Substitutions in a minibinder against ribosomal protein uL18

The starting design was a helical minibinder of 81 residues, with its second and third helices lying across the sheet of bacterial large ribosomal subunit protein uL18. All structures and effects on binding described here were computed, and none was measured.

Target: MKNKKLLKKELRKKRIRSKIQGSDKKPRLSVYRSSKHIYAQVINDSKSETLVSVNDREVKDEKKRSKMEIALESGKIIAQKAIKQKIHEVVFDRNGNKYHGRVKALAEGAREGGLKF

Starting binder: SEEDERQRRAIRRVLARHRGELERLIARPDWTPDETMFIMMRVMDDVEELAKALEPEAARRMAIIAMEMFEELVREIRAAQ

Predicted structure:
């Protein structure tokens, strides 16, 4: 297994060479997951600009929601932010993560919130 | 409000500690907005430490403010280059 410094450099190089790109018309919904948290951005790659973002700390946790439920709600939040900025369609970028668990939950929440992808 | 302004001042101090790393990242010709995620996560960890004494709703509001201020800082650094 590569050490964390080397893995971080490899992930950065992979993103630079990635074929998944967002545009003015169809921005990129990029998802990042750590052991404890999930984060997402809607990115216009042609302008190197983050249009909206969500951190799972924004989720109201009044009833001890699971990490899956928090990811789902994070997806709804970023979709709501995007639609306020007239963004209705995105390209989904899972950044090498499997479409599973919290990554899937965030995507499902974003679809439920009205984003098409 | 006076509470919001105190929170913003505290968040500004956190952001100041990370500004140099963020400037170096954005100065790279091959950077992408995704790459700010690692810095933002550390910023949010520092903000969470500040919010320990707050009620949950106030801590959540402070996190929202910090996210907004982080994105504003990125735009500010980009505009200066």
């Amino acid at each position: 297994m590569k050490n964390k410094k080397l893995l971080k450099k490899e992930l950065r190089k992979k993103r630079i060479r990635s074929k998944i790109q967002g545009s003015d018309k169809k921005p990129r919904l990029s998802v990042y997951r750590s052991s404890k948290h999930i984060y997402a951005q809607v990115i216009n790659d042609s302008k190197s600009e983050t249009l909206v973002s969500v951190n799972d700390r924004e989720v109201k946790d009044e009833k001890k929601r699971s990490k899956m439920e928090i990811a789902l709600e994070s997806g709804k939040i970023i979709a709501q932010k995007a639609i306020k900025q007239k963004i209705h369609e995105v390209v989904f970028d899972r950044n090498g993560n499997k479409y599973h668990g919290r990554v899937k939950a965030l995507a499902e929440g974003a679809r439920e919130g009205g984003l098409k992808f | 409000s006076e509470e919001d302004e105190r929170q913003r001042r505290a968040i500004r101090r956190v952001l100041a500690r990370h500004r140099g790393e963020l400037e170096r990242l954005i100065a790279r010709p091959d950077w992408t907005p995704d790459e700010t995620m690692f810095i933002m996560m550390r910023v949010m960890d520092d903000v969470e430490e500040l919010a320990k004494a707050l009620e949950p709703e106030a801590a959540r509001r402070m996190a929202i403010i910090a996210m907004e201020m982080f994105e504003e800082l990125v735009r500010e650094i980009r505009a200066a280059q």

At the center, binder M37, M40, M41 and M67 gathered around target Y39. On one side, binder D34 formed salt bridges with target R15 and R28, and the preceding loop approached target R12. On the other, binder D45 and E48 paired with target R57, while binder R60 reached the backbone of target E58. This design was the first template.

The first design carried E35A/M44I in helix 2, where E35 had paired with target R12 and M44 had rested against target N55 and R57. The calculation disfavored it. A35 made no lasting contact, I44 only grazed the target arginine, and binder D45 lost its salt bridge. Either substitution could have been responsible.

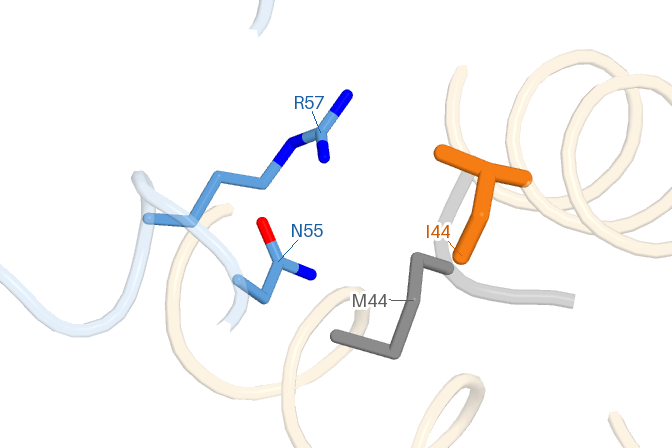
M44I beside target N55 and R57, with the old side chain gray, the new one orange and target residues blue. In every panel, a dashed line is a polar contact in that particular model; the text counts only contacts that most of the models share.

F38Y/M44Y changed the same methionine along with F38, which had no stable contact. By the model, this design was less likely to bind. Y44 lay against target Y39, N55 and R57 and hydrogen-bonded to the asparagine, while Y38 brushed target Y32. These contacts do not explain the decline.

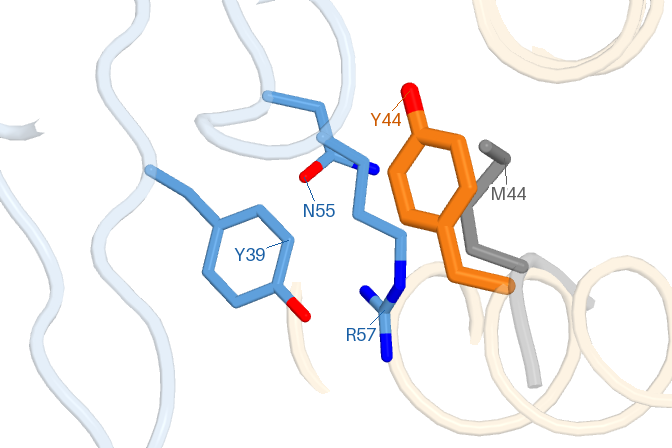
M44Y with target Y39, N55 and R57.

R60E reversed the charge of the helix 3 arginine that bonded to the target E58 backbone and lay along target E58 and K60. It was strongly disfavored by the calculation. The glutamate merely skimmed target residues 57 to 60, probably because it is shorter and cannot donate that hydrogen bond.

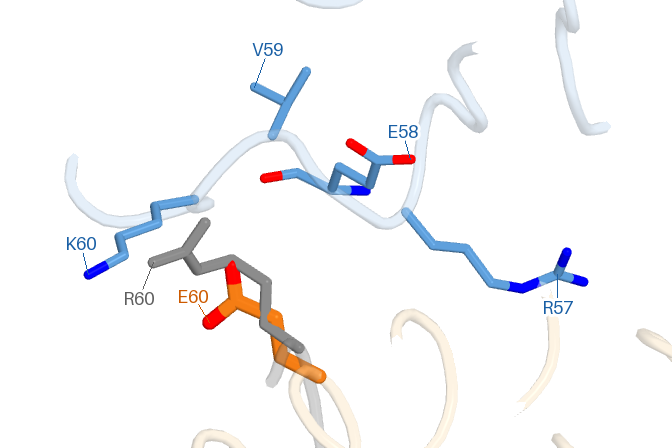
R60E with target R57, E58, V59 and K60.

M44F put an aromatic ring in place of the methionine touching target N55 and R57. Predicted binding was essentially unchanged, and the template stayed. F44 kept both partners, suggesting that the site tolerated a ring without benefiting from it.

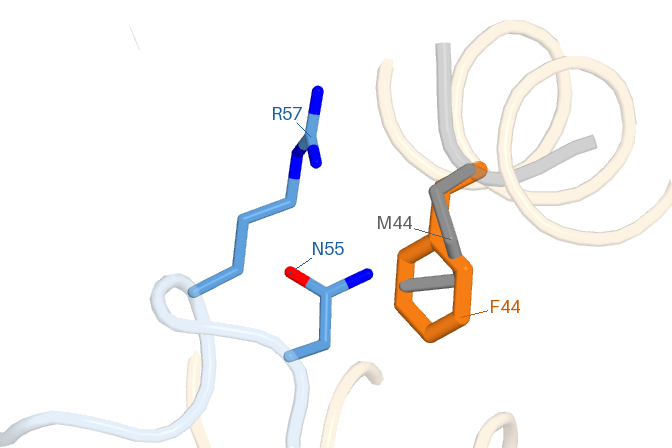
M44F with target N55 and R57.

F38R placed a positive charge where the phenylalanine had no regular partner. The model made binding less likely. R38 found no partner either, and binder E71 lost its hydrogen bond to target S53, although the link to that distant change is unclear.

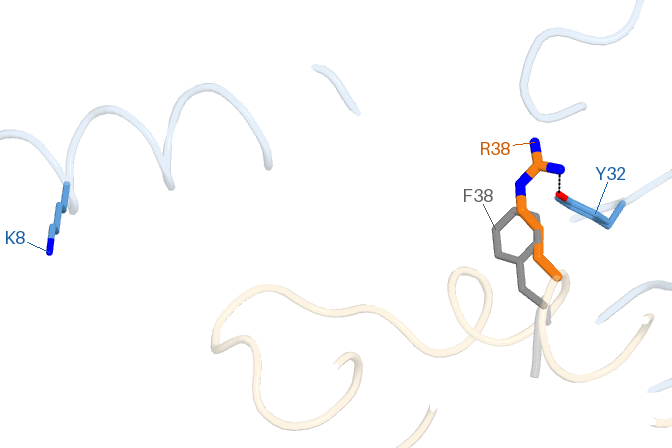
F38R with target K8 and Y32.

E57Q neutralized a helix 3 glutamate that lightly touched target K60. The calculation disfavored the change. Q57 had no persistent contact, so a weak attraction to the lysine may have been lost.

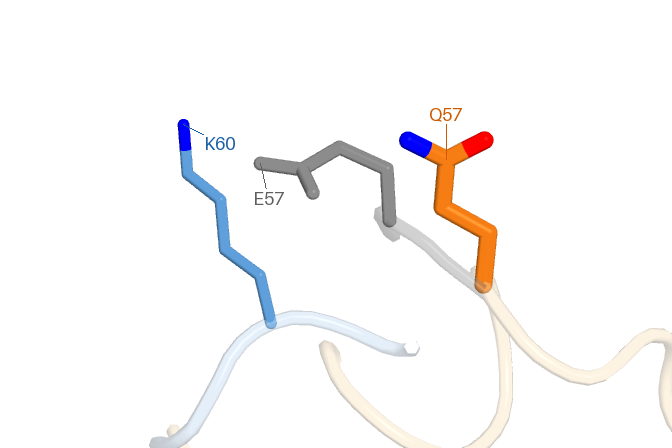
E57Q with target K60.

In R28D/M40Y, the binder's loop arginine had sat near the like charge of target R12, and M40 had leaned on target Y39. The calculation favored this design, which became the template. D28 formed a salt bridge with target R12, while Y40 kept the ring contact and added a hydrogen bond to target N55. Both turning repulsion into attraction and adding a polar contact plausibly helped, but neither was tested alone.

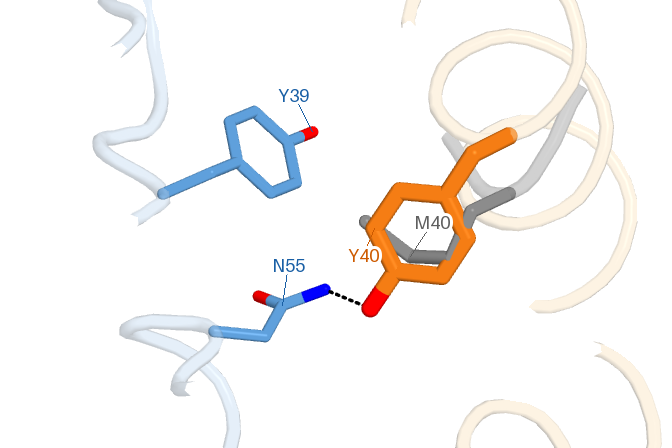
M40Y with target Y39 and N55.

P33H replaced the proline at the start of helix 2, which nestled against target I43, S48 and E49. Binding became less likely, by the model. H33 hydrogen-bonded to target T50 and the target S48 backbone but left target I43, and binder R78 lost its bond to target K47. The new bonds apparently did not repay those losses.

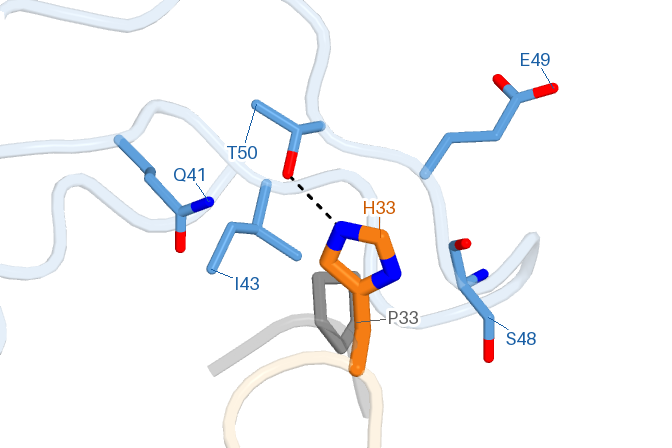
P33H with target Q41, I43, S48, E49 and T50.

R60A cut back the arginine lying against target E58 and K60. The calculation disfavored it heavily. A60 made no lasting contact. Since alanine and glutamate both fared so poorly here, losing the arginine's interactions seems a better explanation than gaining a negative charge.

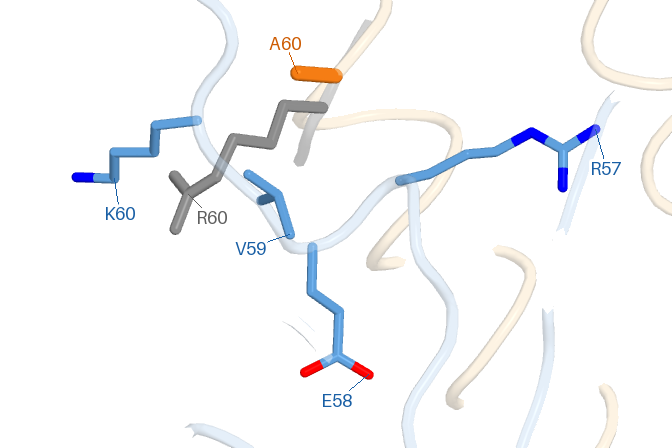
R60A with target R57, E58, V59 and K60.

M44N introduced a small amide where the methionine, in this template, touched only target R57. The design was more likely to bind, by the model, and was carried forward. N44 hydrogen-bonded to target Y39, N55 and R57, although binder D45 and E48 lost their salt bridges to that arginine. An amide can both donate and accept hydrogen bonds, which probably suited this polar patch better than a nonpolar side chain.

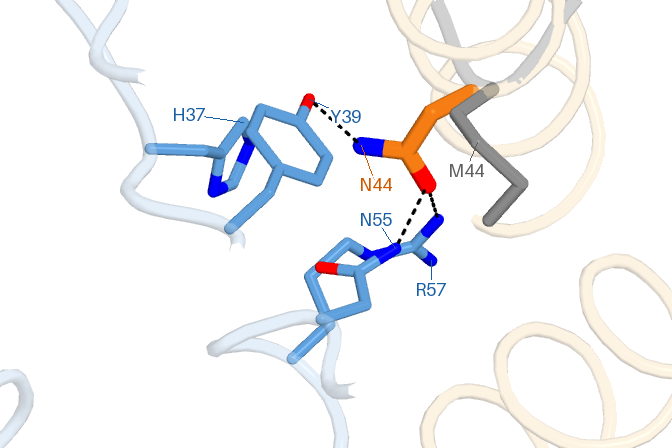
M44N with target H37, Y39, N55 and R57.

P33M/R60H altered both the proline beside target I43 and the arginine bonded to target E58. It was disfavored by the calculation. M33 kept the proline's partners and added target T50, and H60 preserved the backbone bond, but binder I64 came away from target E58. With so much retained, the cause remains uncertain.

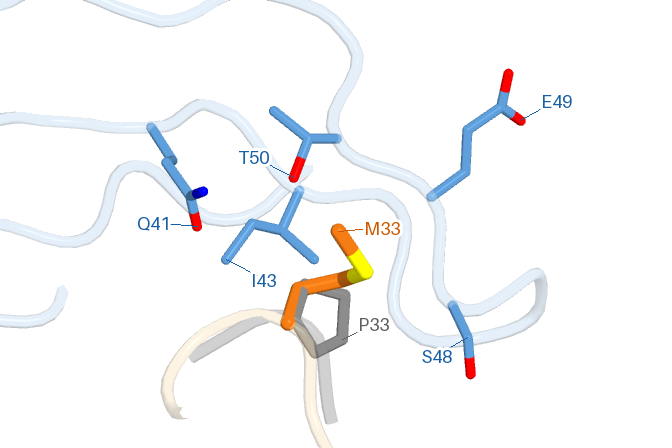
P33M with target Q41, I43, S48, E49 and T50.

F38K removed a ring that by now rested against target Y32. The calculation favored it, and K38 joined the template. The lysine had no stable target contact, so the contacts offer no explanation. Positive charge alone is a doubtful reason, since arginine here had been disfavored on the starting template.

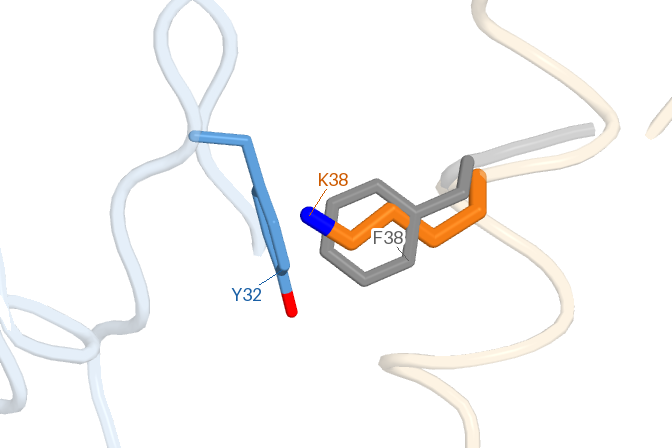
F38K with target Y32.

I64P put proline into helix 3, where isoleucine touched target E58. The model rated binding less likely. P64 still met that glutamate, but binder R60 lost its bond to the target backbone and binder N44 its bond to target R57. Proline may have distorted the helix enough to shift both.

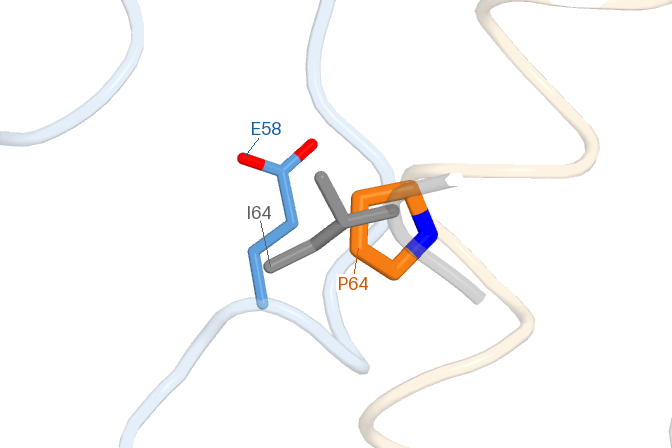
I64P with target E58.

E48W replaced a helix 2 glutamate that now hydrogen-bonded to target H37 and lay against target R57. This design was far less likely to bind, by the model. W48 kept the arginine contact without the histidine bond, and binder D30 and D34 lost hydrogen bonds farther off. A bulky neutral ring seems a poor match for this basic patch.

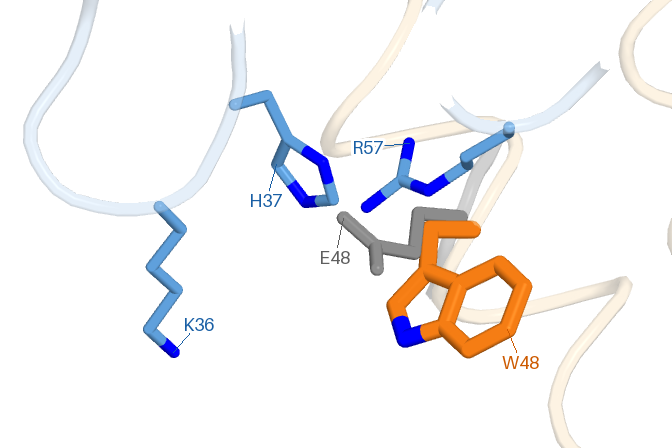
E48W with target K36, H37 and R57.

R13E/R78K changed a helix 1 arginine with no regular target partner and a helix 3 arginine that bonded to the backbone of target K47 and S48. The pair was disfavored by the calculation. E13 stayed out of contact, and K78 kept the bonds but no longer fitted closely against target S48. That looser fit may have mattered, as may an indirect effect of E13.

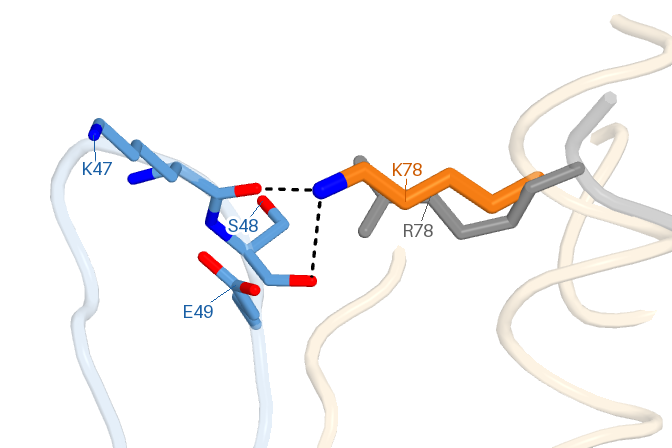
R78K with target K47, S48 and E49.

A59F/A63N enlarged two helix 3 alanines near target R57, which A59 grazed and A63 contacted directly. The model made binding much less likely. F59 found no partner, N63 remained against the arginine, and binder N44 lost its close packing with target Y39. Crowding is plausible, but cannot be assigned to either substitution.

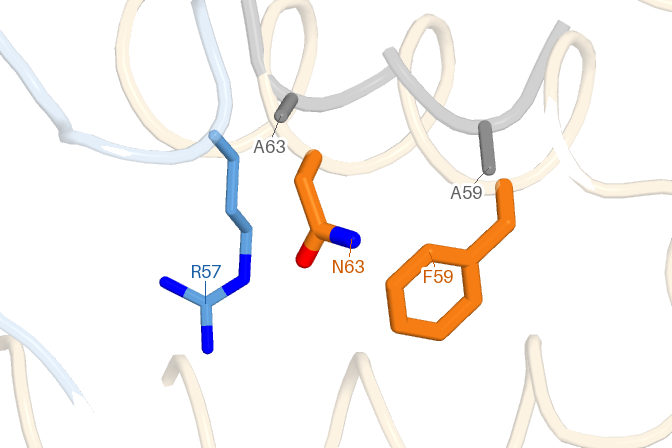
A63N and A59F with target R57.

E48R reversed the charge of the glutamate beside target H37 and R57. The calculation strongly disfavored it. R48 still touched target R57 but lacked the histidine bond, and its nearness to the positive charges of target K36 and R57 suggests repulsion.

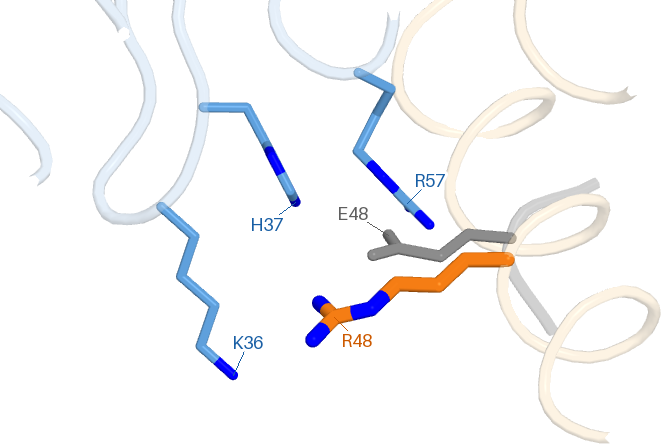
E48R with target K36, H37 and R57.

E48A trimmed the same glutamate, the partner of target H37, to a methyl group. Binding was again far less likely, by the model. A48 scarcely reached target R57. Because alanine adds neither bulk nor positive charge, the missing carboxylate is the simplest explanation for all three substitutions here.

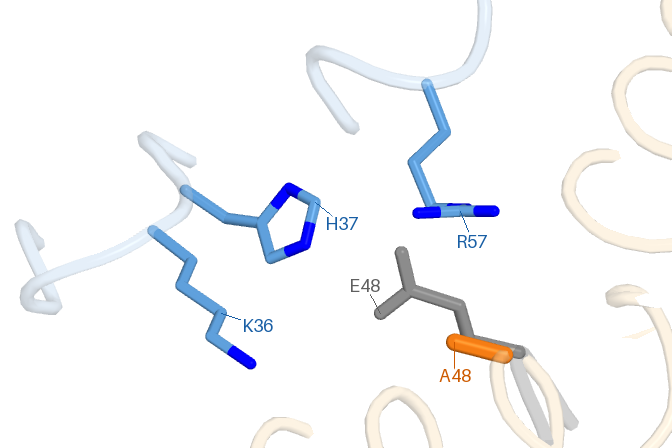
E48A with target K36, H37 and R57.

N44E/A63E put acids in place of the asparagine bonded to target Y39, N55 and R57 and the alanine against that arginine. The design was sharply disfavored by the calculation. E44 lost those bonds and only brushed target H37 and Y39, while E63 touched target R57 without forming a salt bridge. The broken network is a likely cause, though enlarging position 63 may have contributed.

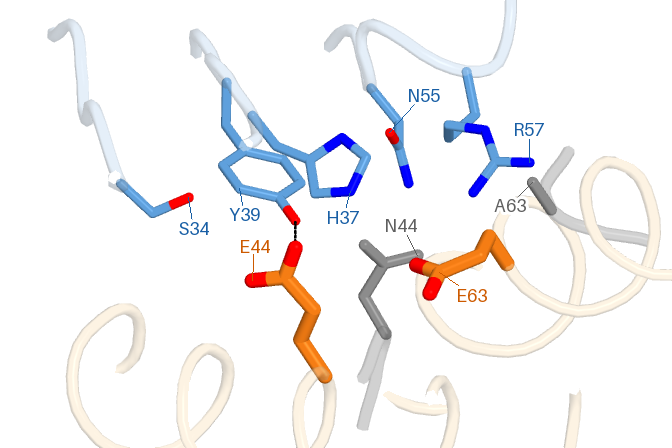
N44E and A63E with target S34, H37, Y39, N55 and R57.

The best design overall carried R28D/F38K/M40Y/N44 in place of the starting residues, the last through M44N. The calculation favored it greatly over the start, and its interface was confidently predicted.

Final binder: SEEDERQRRAIRRVLARHRGELERLIADPDWTPDETMKIYMRVNDDVEELAKALEPEAARRMAIIAMEMFEELVREIRAAQ

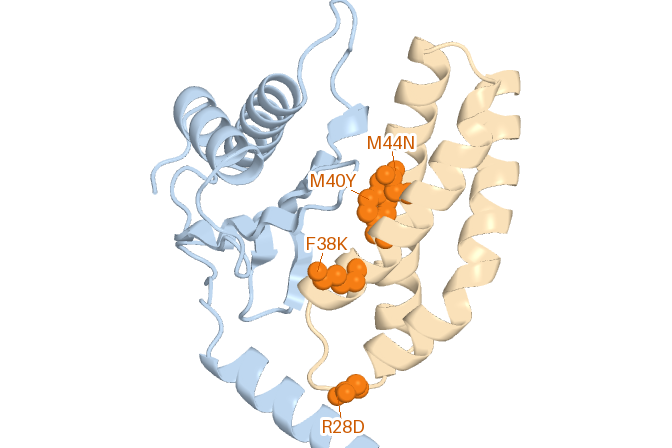
The final complex, with the target pale blue, the binder pale orange and the side chains changed by R28D/F38K/M40Y/M44N as orange spheres.

Against this target, the predictions favor a nonpolar center edged with well-placed polar groups. Binder M37, Y40 and M41 cover target Y39, and asparagine at binder position 44 links target Y39, N55 and R57 through hydrogen bonds. Acids face the basic patches: binder D28 and E35 near target R12, binder D34 near target K19 and R28, and, with the clearest support, binder E48 beside target K36, H37 and R57. The evidence for binder D28 and Y40 applies only to the pair.

Elsewhere on the binder, the predictions favor arginine at 60 to reach the target E58 backbone, proline at 33 and, for reasons the contacts do not reveal, lysine at 38. Paired substitutions suggest, less firmly, keeping alanine at 59 and 63 and arginine at 78. The calculation argues against removing the acid at 48, replacing the arginine at 60 with a small or acidic residue, or putting proline at 64. Extra acids near target R57 were no substitute for the modelled hydrogen bonds already in place.